The target is a microcystin-dependent protein from Alphaproteobacteria: MNSIKILALTAASGAALLGAPGPATAQSEPLIGQVSLFGTNFCPRGWLAADGAVLPIAQYSALFSLFGTTYGGDGRTTFALPDLRDRAPVGESRTNRLGSRSDTRGAGQPNASQGGVLAMRWCVAVQGVFPGRS

The starting design is a 90-residue minibinder: PSEKDKAMKKEIEEIIKELDKQISLPPEKVDPEALRKAINEFKEVPEKYGEDYGAMVKAFQDLLDNIPPEQVKELAKHFKARLEEVLEKL

Predicted complex (target, then binder):
Amino acid sequence: MNSIKILALTAASGAALLGAPGPATAQSEPLIGQVSLFGTNFCPRGWLAADGAVLPIAQYSALFSLFGTTYGGDGRTTFALPDLRDRAPVGESRTNRLGSRSDTRGAGQPNASQGGVLAMRWCVAVQGVFPGRS
Amino acid sequence: PSEKDKAMKKEIEEIIKELDKQISLPPEKVDPEALRKAINEFKEVPEKYGEDYGAMVKAFQDLLDNIPPEQVKELAKHFKARLEEVLEKL
């Protein structure tokens, strides 16, 4: 029955219309370890909240290779995400080493030129492109 | 620090010296097998002293198996950084 073979494969190749590329989303793949601010009450798929969660190295090997134990964990089976809840990140310097914390007294307390603060959600990309190190 | 910790630290520092030889090369000259050897040496050194870093070793073995060749130098730099963290805890 020759007609059966022809029919099945021809229908599957209608997926060629699936090869029509839609425009890329507004954002390309994130860099693994990228920290971004989101206005939603959740992190998108491929991101985790920057809430200090302790993660297994075996499941997040790429992120571990980048973060190490900078934000916590034992470096043997676990590591941690940064905890940006109730914190504003600052640029790393000699006095503010990567991962160091200084819980502000009166976070959001204005000086003469500052207004208040608005809480949003910090997220860490756990999937995406593996970044190069300079 | 115990005498065990001091001996293990010295051996890890030797692994870092071998990594530095690769890291000093242009990216196209970095040998992935030299990095793999360094990762395997790190597996063996803590085990000699009864310490287990198997998850770190497996993480870097898996990364080396799955990255493009042009990123091997960068992976070596990340592995060195993780070894330096181990040294700081010893």

The site combines helical target residues, including F64, S65 and L66, with loops carrying T69, R76 and F130 to R133. The binder meets it with helices 3 and 4 and the loop before helix 3. All structures and effects on binding here are computed, not measured.

Each candidate is compared with its parent, the best design so far, and only improvements carry forward.

## Candidate 1: M56->F

Binder M56, in helix 3, rests against target F64. Does M56->F bind less or more avidly than the parent?

Prediction: Less avidly. No reliable pose emerges. Two aromatic rings can pair well, but this setting may not accommodate the stiffer side chain.

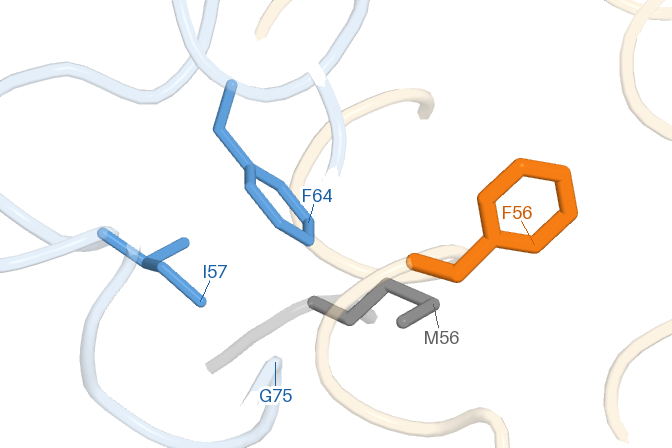
M56->F near target I57, F64 and G75, with the old side chain gray, the new one orange and target residues blue. These views use one predicted model apiece and draw its polar contacts as dashes; the text follows the consensus of the predictions, so the two can differ.

## Candidate 2: L63->W + E74->I

Binder L63, in helix 3, touches target A62. E74, in helix 4, lies against target G132 and R133, hydrogen-bonding to the latter's backbone. Verdict on L63->W + E74->I?

Prediction: Highly detrimental. The binder has no dependable placement. Tryptophan may be too bulky and isoleucine cannot make side-chain hydrogen bonds, but neither mutation can be singled out.

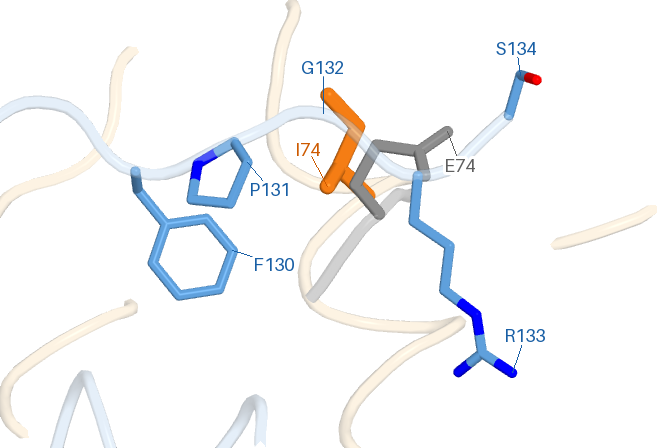
E74->I beside target F130 to S134.

## Candidate 3: R82->V

Binder R82, in helix 4, contacts target F64, S65 and G68 and hydrogen-bonds to the S65 backbone. Briefly: R82->V and binding?

Prediction: Impairs it. Valine only grazes S65, probably lacking the reach. The binder shifts, and its D52 replaces E51 in a salt bridge with target R76.

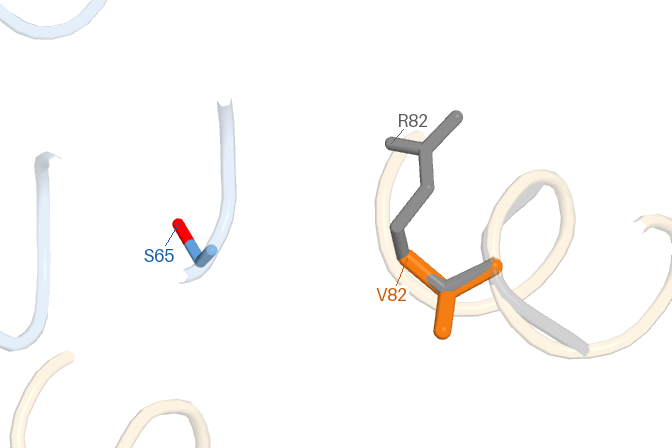
R82->V near target S65, with the old binder laid onto the new pose.

## Candidate 4: D52->E + K89->Q

Binder loop residue D52 brushes target R76, while K89, in helix 4, hydrogen-bonds to the target's D74 backbone. Would D52->E + K89->Q make a stronger or weaker binder?

Prediction: Much weaker. The docking becomes uncertain. A longer acid or a lost positive charge could be responsible; the old contacts don't settle it.

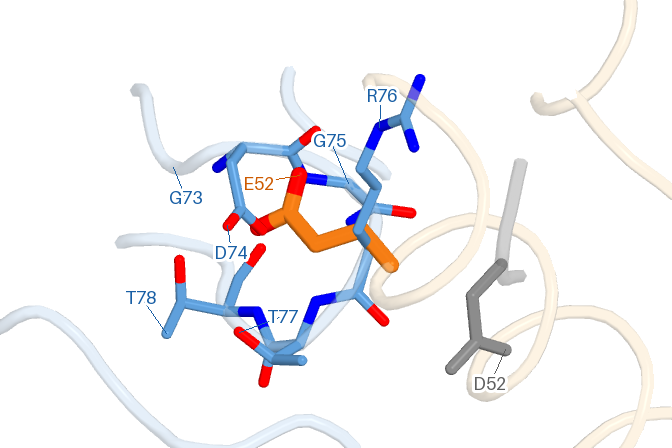
D52->E near target G73 to T78, overlaid on the parent's pose.

## Candidate 5: Y53->F + A55->G

Binder loop residue Y53 leans on target R76 and hydrogen-bonds to it. A55, in helix 3, touches target I57. Should we worry about Y53->F + A55->G?

Prediction: Yes, binding worsens sharply. No convincing pose is found. The pair removes a hydroxyl and a methyl, and glycine may loosen the helix, so the cause is ambiguous.

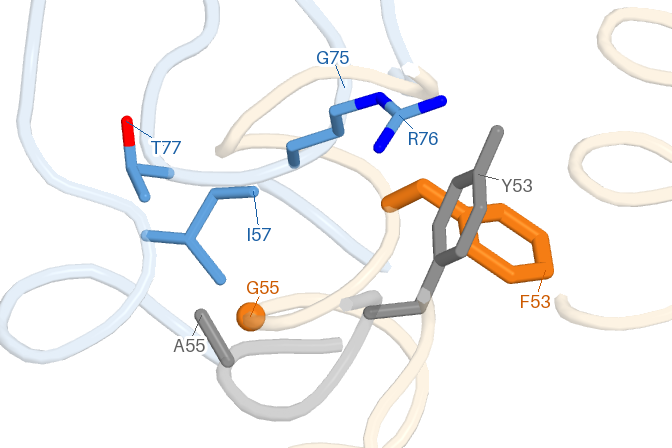
Y53->F + A55->G near target I57, R76 and T77, overlaid on the parent's pose.

## Candidate 6: E85->K

Binder E85, in helix 4, hydrogen-bonds to both the backbone and side chain of target T69. Does E85->K weaken the interaction?

Prediction: Yes, severely. The model cannot place the binder with confidence. Lysine cannot accept hydrogen bonds as glutamate does, which likely costs the hold on T69.

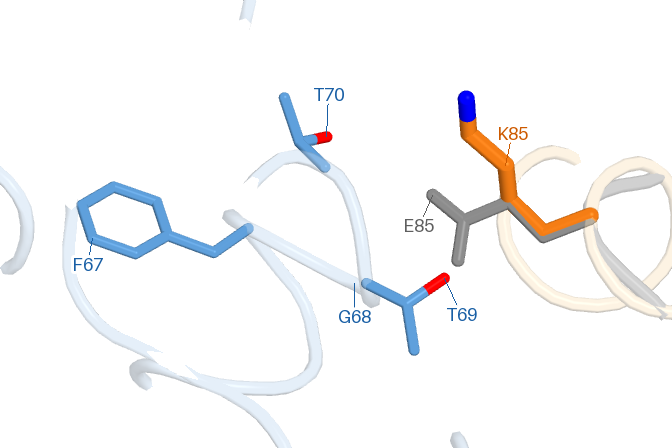
E85->K near target F67 to T70, overlaid on the parent's pose.

## Candidate 7: H78->T

Binder H78, in helix 4, nestles against target L66, F130 and R133. Does H78->T bind less or more avidly?

Prediction: About equally. Threonine touches target S65 instead, and binder K89 loses its bond to target D74. The histidine's contacts seem dispensable.

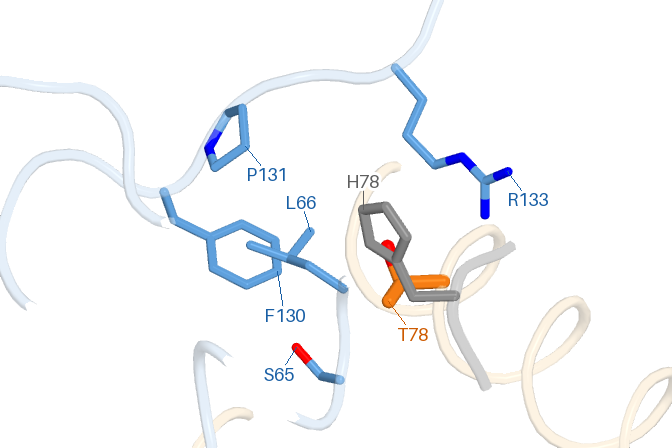
H78->T among target S65, L66, F130 and R133.

## Candidate 8: A55->D

Binder A55 offers only a methyl to target I57. Verdict on A55->D?

Prediction: Beneficial. Aspartate keeps that contact and adds target T77. A small polar group may suit the threonine, and nearby target R76 may favor the charge, though no new salt bridge appears. This becomes the parent.

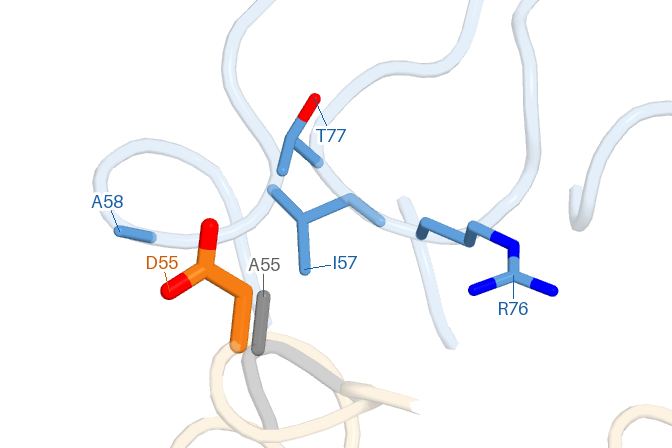
A55->D beside target I57, R76 and T77.

## Candidate 9: E51->Q

Binder loop residue E51 forms a salt bridge with target R76. Briefly: E51->Q and binding?

Prediction: Little effect. Glutamine rests on R76 and hydrogen-bonds to it, while binder Y53 loses its own bond there. A neutral polar partner apparently suffices. The parent keeps E51.

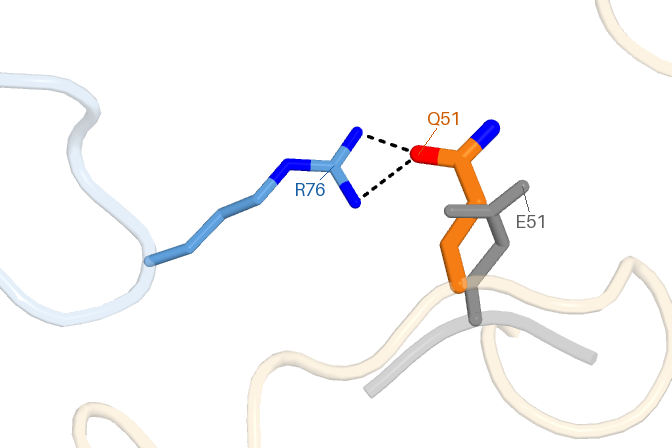
E51->Q beside target R76.

## Candidate 10: R82->N

In this parent, binder R82 lies across target F64 and G68 and bonds to the S65 backbone. Would R82->N make a stronger or weaker binder?

Prediction: Far weaker. Asparagine preserves the hydrogen bond but loses the packing. Together with the valine result, this suggests arginine's length matters.

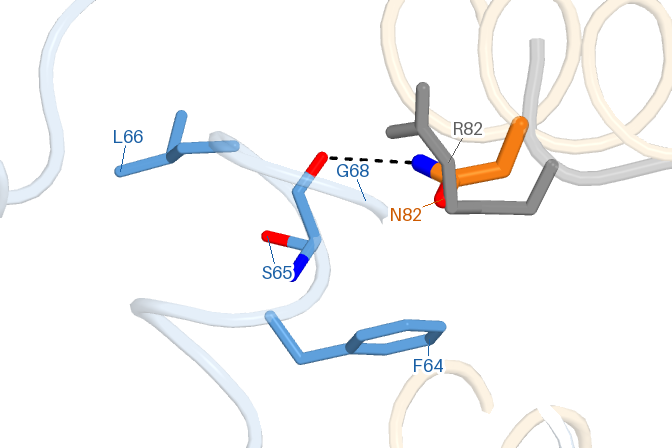
R82->N near target F64, S65, L66 and G68.

## Candidate 11: A81->E

Binder A81, in helix 4, has no consistent contact with the target. Should we worry about A81->E?

Prediction: No, it should enhance binding. Glutamate reaches target R133 and forms a salt bridge, likely putting an idle position to work. The new parent carries D55 and E81.

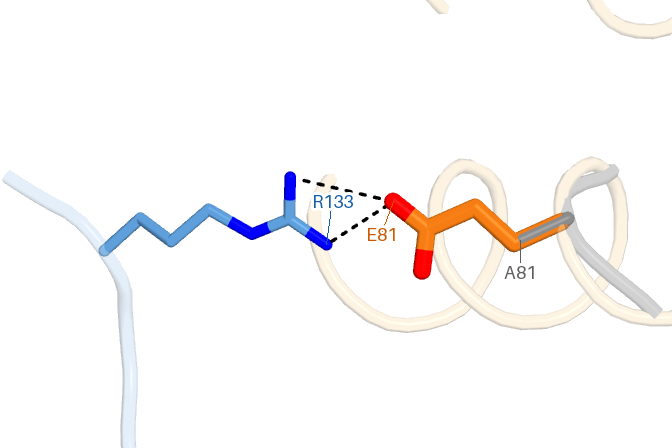
A81->E beside target R133.

## Candidate 12: E74->K

Binder E74 now sits against target R133 and makes a salt bridge with it. Does E74->K weaken the interaction?

Prediction: Yes. Lysine touches target G132 instead, and binder Q71 loses its hydrogen bond to the target's F130 backbone. Replacing an acid with a base beside arginine is the probable cost.

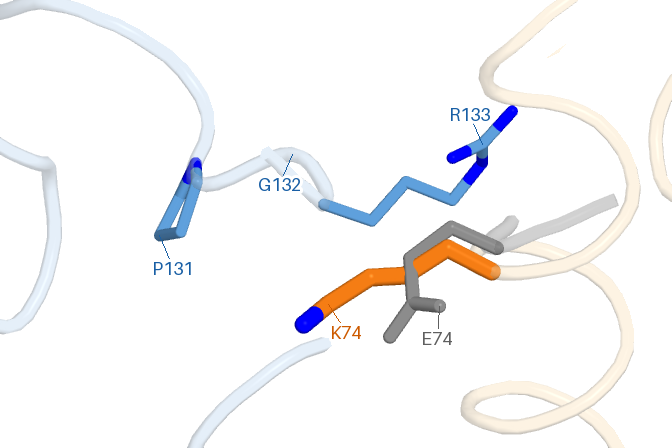
E74->K near target P131, G132 and R133.

## Candidate 13: M56->F + H78->A

Binder M56 still touches target F64. H78 contacts target S65, L66 and F130 and hydrogen-bonds to R133. Does M56->F + H78->A bind less or more avidly?

Prediction: More avidly. F56 meets F64, and A78 keeps only S65. Binder F60 gains contact with target F64, and L63 with target S61, while Y53 loses its hydrogen bond to target R76.

Helix 3 may be settling more snugly. M56->F alone fared worse in the starting design, so context seems to matter, and neither mutation earns sole credit. Both join the parent.

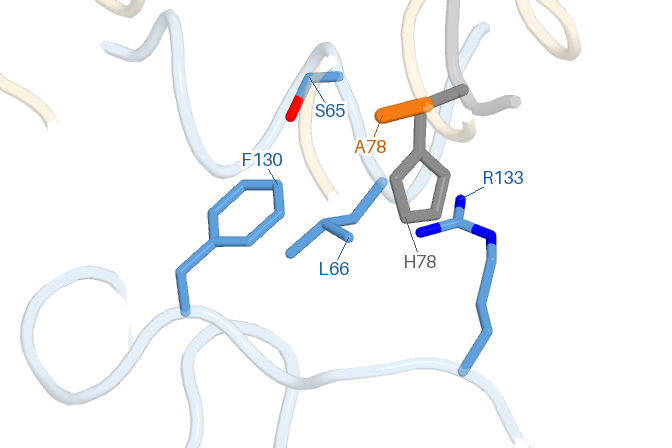
H78->A among target S65, L66, F130 and R133.

## Candidate 14: Y53->F

Binder Y53 now rests on target R76 without a hydrogen bond. Verdict on Y53->F?

Prediction: Strongly detrimental. No trustworthy pose remains. Only the hydroxyl is gone, and the parent's contacts don't explain why it matters so much.

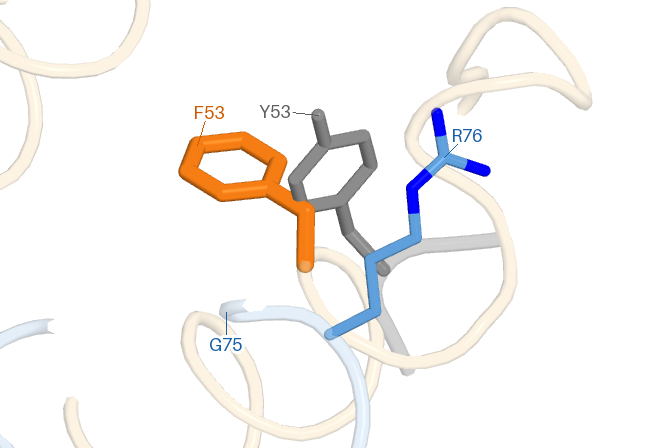
Y53->F near target G75 and R76, overlaid on the parent's pose.

## Candidate 15: Y53->A

The parent's Y53 still lays its ring against target R76. Briefly: Y53->A and binding?

Prediction: Impairs it greatly. Alanine hardly reaches R76. Binder D55 and F56 gain backbone hydrogen bonds to that arginine, but D55 loses target T77. With phenylalanine also faring poorly, the whole tyrosine seems to be needed.

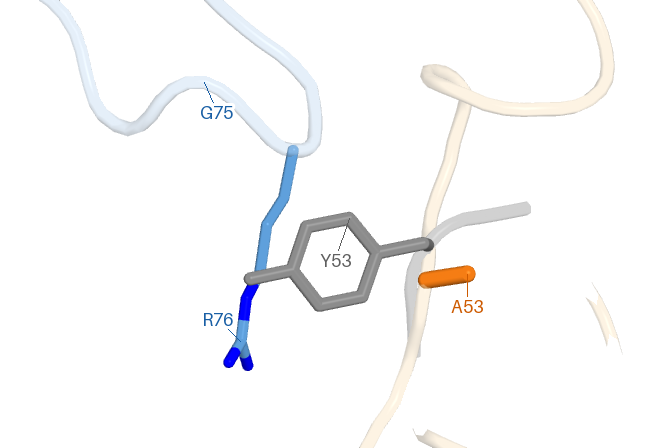
Y53->A near target G75 and R76.

## Candidate 16: A78->R

Binder A78 touches only target S65. Would A78->R make a stronger or weaker binder?

Prediction: Neither; comparable to before. Arginine adds contacts with target L66 and F130 but brings positive charge near target R133, which binder K77 no longer touches. Gains and costs may cancel, and A78 stays.

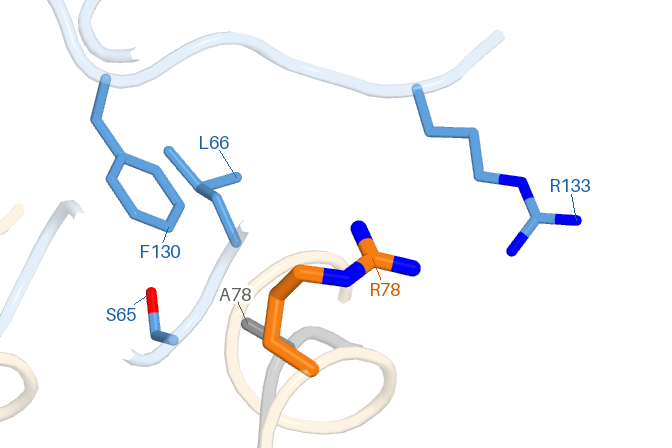
A78->R among target S65, L66, F130 and R133.

## What this target wants

The best design is candidate 13, carrying A55->D + M56->F + H78->A + A81->E: PSEKDKAMKKEIEEIIKELDKQISLPPEKVDPEALRKAINEFKEVPEKYGEDYGDFVKAFQDLLDNIPPEQVKELAKAFKERLEEVLEKL

It has a confidently modelled interface and is predicted to bind far better than the start.

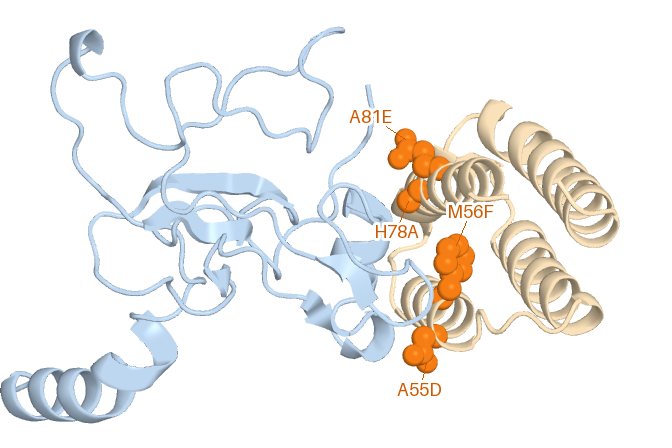
The final complex, with the target pale blue, the binder pale orange and mutated side chains as orange spheres.

The predictions favor three anchors on the binder: tyrosine at 53 against target R76, arginine at 82 across target F64, S65 and G68, and glutamate at 85 bonding to target T69. Around them, they favor acids at binder 74 and 81 facing target R133, and aspartate at 55 beside target T77. Binder F56, F60 and L63 provide hydrophobic cover from target S61 to S65, though F56 is supported only alongside A78.

Binder position 51 accepts glutamate or glutamine, and 78 tolerates small or large side chains. The predictions argue against shortening R82, trimming Y53 even by its hydroxyl, or placing lysine at 74 or 85.